Editing a Minibinder Against a Jiaodavirus DNA Methylase Domain

The target was the DNA methylase adenine-specific domain-containing protein from Jiaodavirus, possibly a single domain of it.

Target sequence: MKLDNHRESEQISRERQLETDEIFTNKYCCNLMISMLKEEDFYPGKTFLEPSAGDGNLVEAVLRQKLKYCTPTEAIKDIFAIEYMKDNYDFLCNRVLNIIGDTPEHRNIVMNNFAYANTIDQTDTSEGRKYPEWMPDYVKPMNESGNLDFFFE

Starting minibinder: MKNPVARYKGKRGGEDLYFLVRRHLEDDTYTVTIQRKEGDEYEELERVDFDTFEDAKIYLHDNSDMDRTELIAIFSLLLKFRRRRR

Every structure and every effect on binding described here was computed, not measured.

Round 1 made the edits A6V and R84F, and the variant was predicted to bind worse than the starting design. A6, in the binder's first strand, had grazed the target's L148, D149 and F150, while R84, in its second helix, had grazed the target's D21. The variant had no reliable pose, so contacts could not explain the loss.

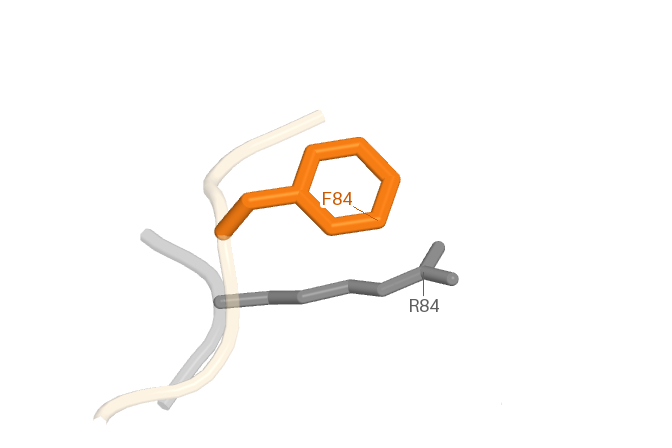
R84F is shown with the variant laid onto the earlier pose; close-ups show old side chains gray, new ones orange and target residues blue, though none is near enough here. The close-ups each come from a single predicted structure, whose polar contacts are dashed; a bond that most other predictions lack is treated as absent in the text.

Round 2 paired R22A with L77F, and predicted binding was about unchanged. In the binder's second strand, A22 gave up arginine's salt bridge and hydrogen bond to the target's E153. In the second helix, F77 kept leucine's contact with the target's F150 and added I120 and F152 as the pose shifted. Gain and loss may have cancelled, and neither edit was kept.

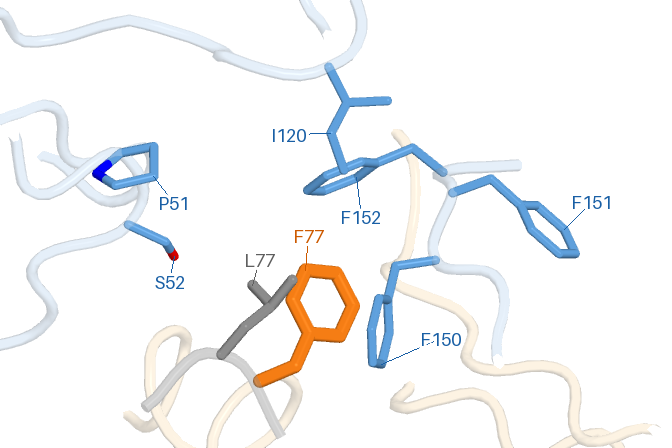
L77F is shown with the target's P51, S52, I120 and F150 to F152.

In round 3, R7K with L78G proved inferior by the score. The binder's R7 had formed a backbone hydrogen bond and salt bridge with the target's D149 and lain against F151, while its L78 had touched F150. No dependable pose emerged. Glycine removes a hydrophobic side chain and tends to destabilize helices, but its role was not isolated.

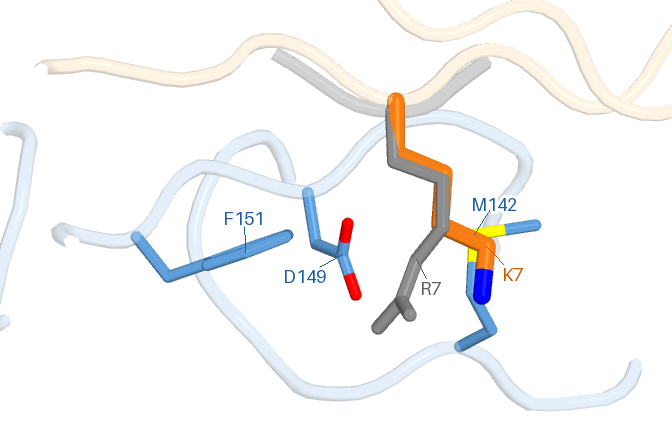
R7K, laid onto the earlier pose, is shown with the target's M142, D149 and F151.

Round 4 introduced N3R and T69V, with no appreciable change in predicted binding. In the first strand, R3 retained the backbone hydrogen bond to the target's E153 and added a salt bridge. Binder position 69 stayed at the fringe, near the target's L37. The extra charge pair brought no evident net benefit, and the starting design remained the current lead.

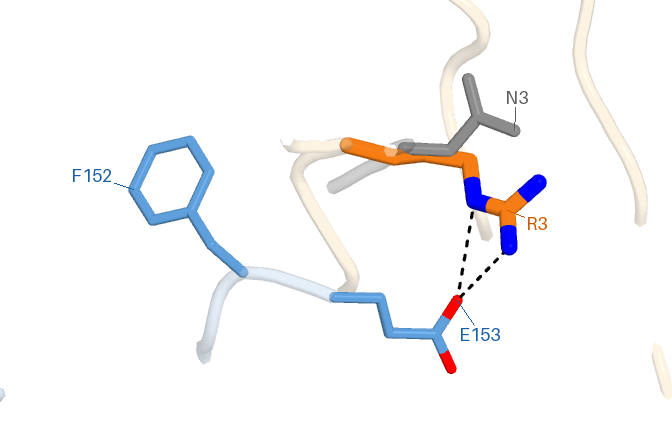
N3R is shown with the target's F152 and E153.

Round 5 combined V5W and R7N, which were predicted to bind more weakly. The binder's V5 and R7 had both paired with the target's terminal strand and rested on its F151. Tryptophan may have been too bulky, or asparagine poorly suited to a strand, but the uncertain pose settled neither possibility.

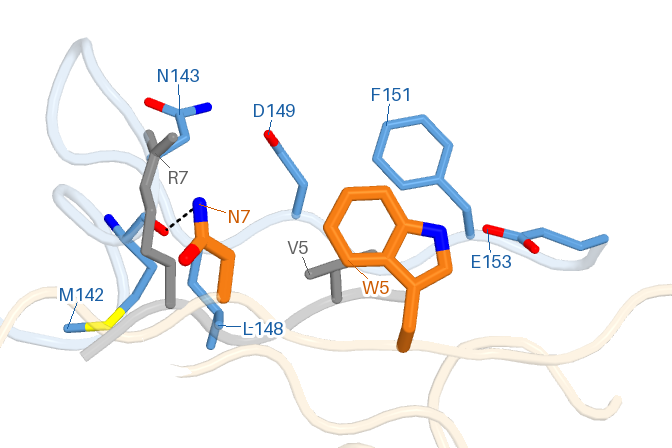
V5W and R7N are shown with target residues including D149, F151 and E153.

Round 6 tested K2F with R82Q, and the result was inferior by the score. K2, in the binder's opening loop, had lain against the target's F152 and E153, and R82, in the second helix, had formed a salt bridge with the target's E22. Both edits removed positive charge near acidic residues, a possible cause that could not be checked without a reliable pose.

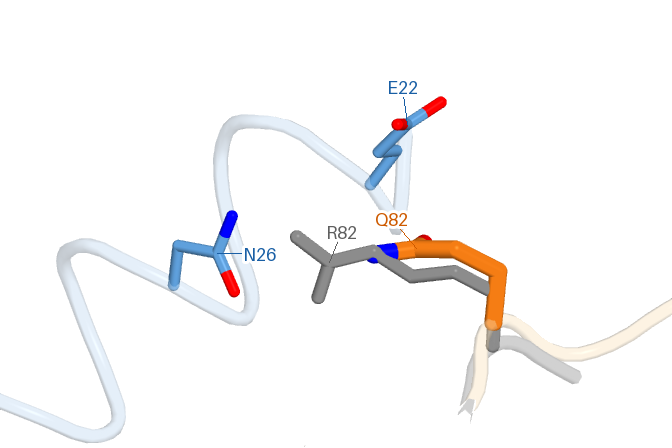
R82Q, laid onto the earlier pose, is shown with the target's E22 and N26.

In round 7, V5A alone was predicted to bind worse. The binder's V5 had met the target's F151 through both a backbone hydrogen bond and packing, and the variant could not be placed with confidence. Alanine can make the same backbone bond, so the loss probably reflected valine's greater hydrophobic surface or its preference for strands.

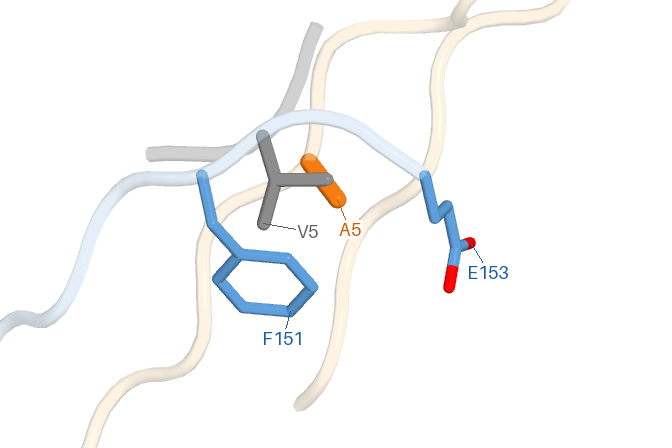
V5A is shown with the target's F151 and E153.

Round 8 joined F81A to R84F, and this design was predicted to bind far more tightly. The binder's F81 had rested on the target's I120, F150 and F152. In a shifted pose, A81 still touched F152 and made a backbone hydrogen bond to the target's D21, while F84 settled against the target's S52, Y84, T119, I120 and F152. The binder's R82 lost its salt bridge to E22.

R84F had fared poorly beside A6V in round 1, so its effect apparently depended on context. Shrinking residue 81 may have made room for the new ring, although F81A was not tested alone. Both edits passed into the current lead.

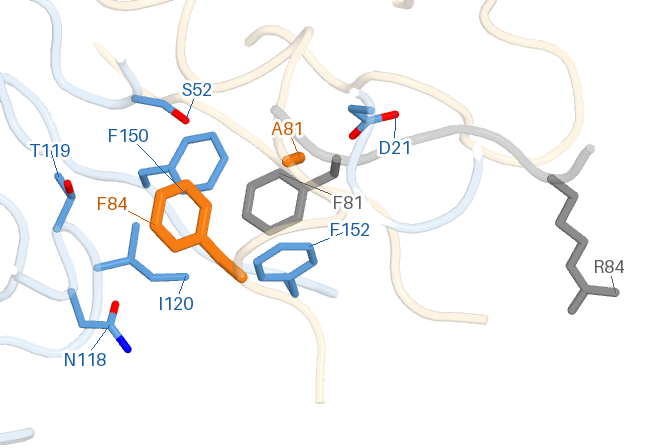
F81A and R84F, with the old binder laid onto the new pose, are shown with target residues including D21, S52, T119, I120 and F152.

Round 9 tried I58A and S76T, and the pair was predicted to bind more weakly than the current lead. In the first helix, A58 lost isoleucine's contact with the target's M36. In the second, T76 touched the target's P51 but lacked serine's hydrogen bond to E50, perhaps because branching redirected the hydroxyl. Either loss could have mattered.

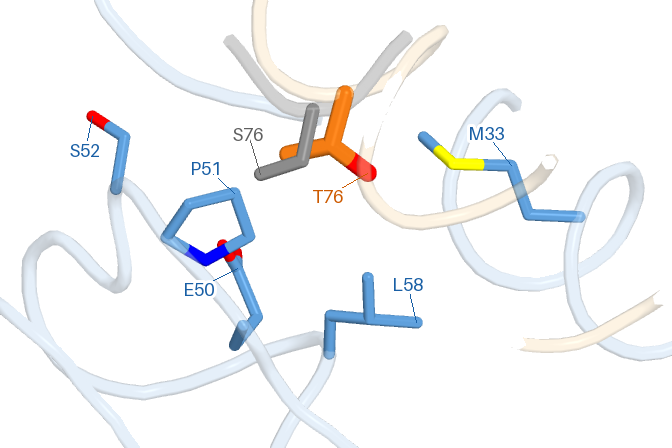
S76T is shown with the target's M33, E50, P51, S52 and L58.

Round 10 brought N3K and R7I, leaving the score essentially level, and neither was kept. Both binder positions retained their backbone hydrogen bonds, to the target's E153 and D149 respectively. I7 lost the D149 salt bridge and the M142 contact but still lay on F151. Strand pairing and packing therefore seemed more important here than charge.

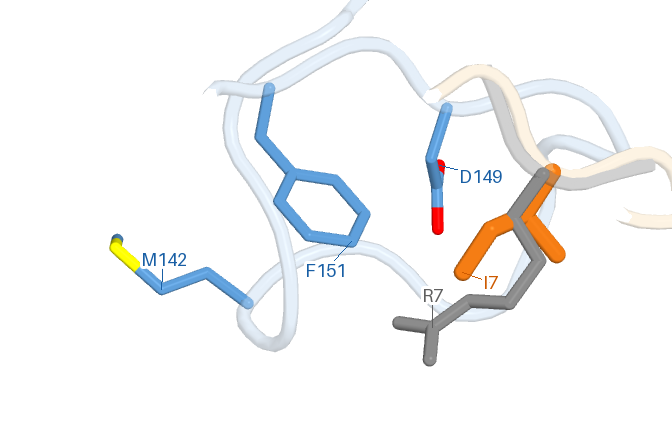
R7I is shown with the target's M142, D149 and F151.

With E70H and L79I in round 11, the binder was predicted to bind worse. Its position 70 made no lasting target contact before or after. L79, in the same helix, had packed against the target's F24, whereas I79 only skimmed D21, F24 and M33. Isoleucine's shape may have fitted less well, though the histidine could also have contributed.

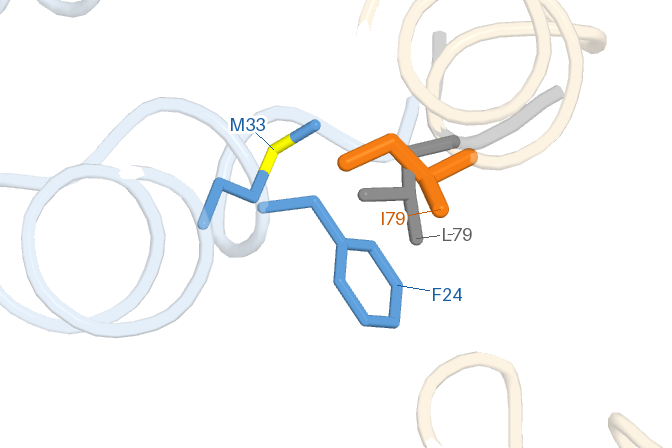
L79I is shown with the target's F24 and M33.

Round 12 made the single edit L79D, which was far inferior by the score. The binder's residue 79 lost its hold on the target's F24, the pose moved, and salt bridges from the binder's R23 to D21 and R68 to E40 disappeared. A short, charged side chain was probably a poor match for this hydrophobic spot on an acidic target.

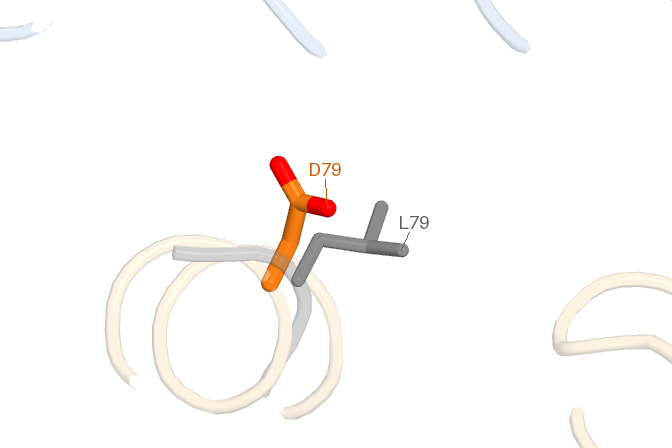
L79D is shown with the old binder laid onto the new pose and no target residue near enough to draw.

Round 13 combined I74L and K80E in the second helix, and the variant was predicted to bind better. L74 only brushed the target's Y138 and L148, where isoleucine had packed against L148. E80 still touched the target's S52 but lost lysine's hydrogen bond to its backbone and salt bridge to E50. These contacts did not explain the gain. Both edits entered the current lead.

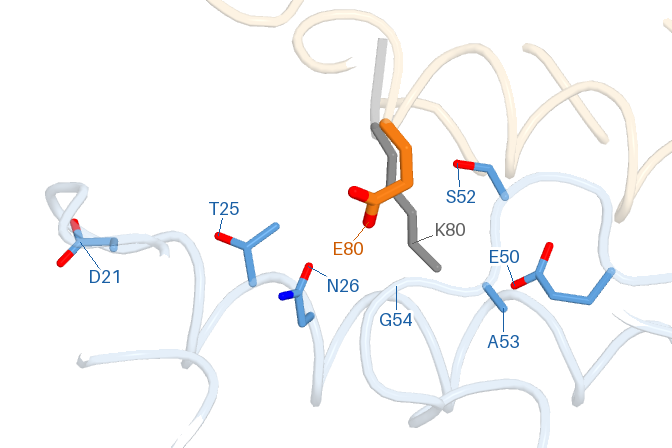
K80E is shown with target residues including D21, T25, E50 and S52.

In round 14, I58Y with A73W was predicted to bind much more weakly. The binder's Y58 made fuller contact with the target's M36. W73 exchanged alanine's packing on the target's P51 for packing and a hydrogen bond with L49, while the nearby binder residues S76 and L77 lost contacts with S52 and T119. The large ring may have displaced the helix, although the tyrosine could share the blame.

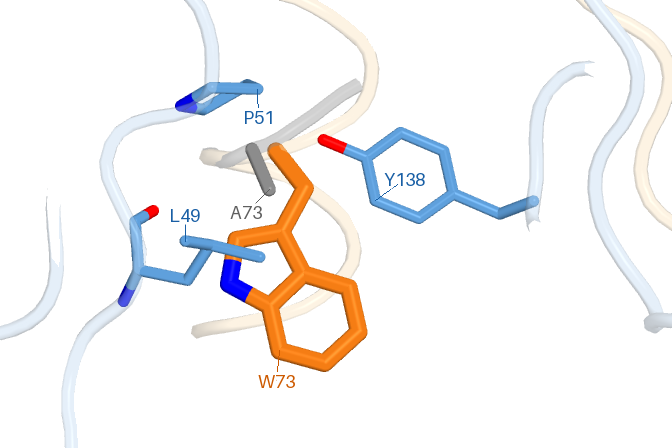
A73W is shown with the target's L49, P51 and Y138.

Round 15 applied E80K, and the design was superior by the score. The binder's restored lysine regained the salt bridge to the target's E50 and the hydrogen bond to the S52 backbone, and also touched T25. Positive charge evidently suited this acidic site, and K80 was carried forward. The design now differed from the round 8 lead only by I74L, which therefore appeared to be the helpful edit of round 13, perhaps because leucine favors helices.

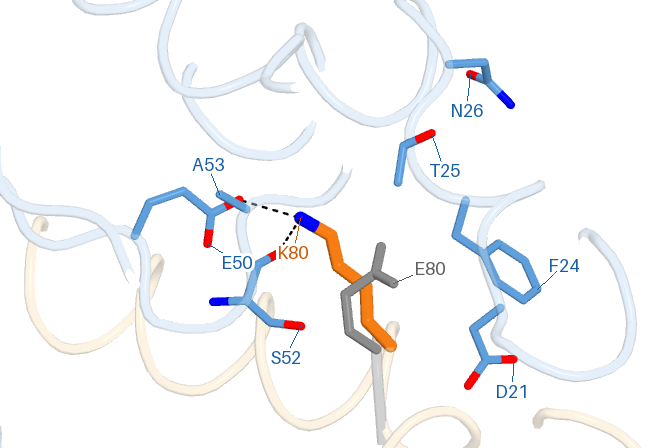
E80K is shown with target residues including T25, E50 and S52.

Round 16 tested Y8F, which was predicted to bind worse and was dropped. In the binder's first strand, tyrosine had lain against the target's N147, whereas phenylalanine met L148, and the binder's K80 lost its contact with T25. The hydroxyl may have helped position the ring, though no hydrogen bond from it was seen.

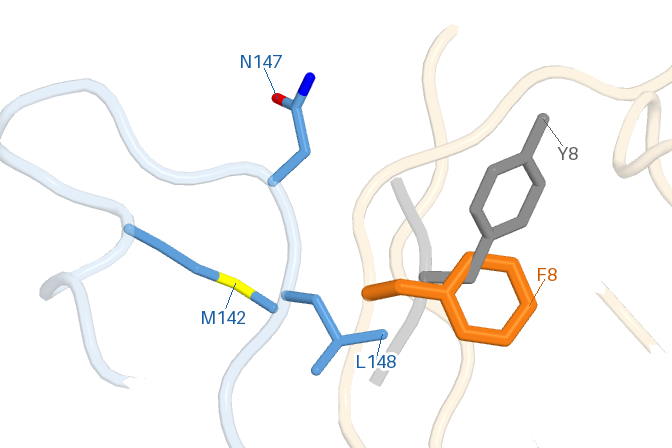
Y8F is shown with the target's M142, N147 and L148.

The best design came from round 15. It carried I74L, F81A and R84F and was predicted to bind far better than the start.

Final sequence: MKNPVARYKGKRGGEDLYFLVRRHLEDDTYTVTIQRKEGDEYEELERVDFDTFEDAKIYLHDNSDMDRTELIALFSLLLKARRFRR

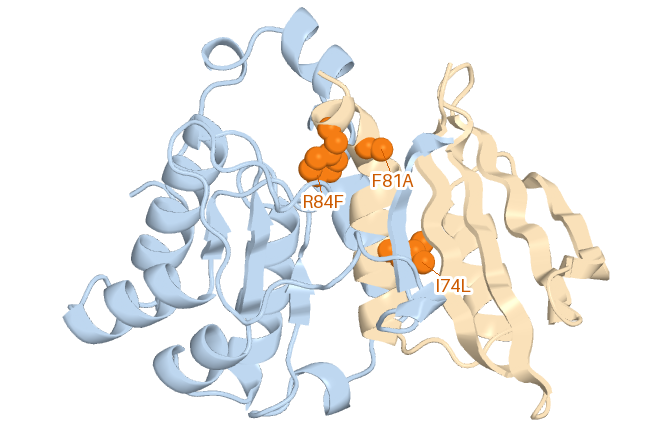
The final complex is shown with the target pale blue, the binder pale orange and side chains that differ from the start as orange spheres.

For this target, the predictions favor a binder that pairs a strand with the target's N147 to E153 and lays a helix alongside. The strand does best with valine at 5 against the target's F151 and tyrosine at 8, while positions 3 and 7 tolerate some change. On the helix, the favored residues are phenylalanine at 84 near the target's T119, I120 and F152, together with alanine at 81, leucine at 74, leucine at 79 against the target's F24, and lysine at 80 facing its E50.

The predictions argue against acidic residues at binder positions 79 and 80, alanine at 5 and phenylalanine at 8. Less certainly, because the evidence came from paired edits, they favor keeping alanine at 73, serine at 76 and leucine at 78, and avoiding bulk at 73 or glycine within the helix.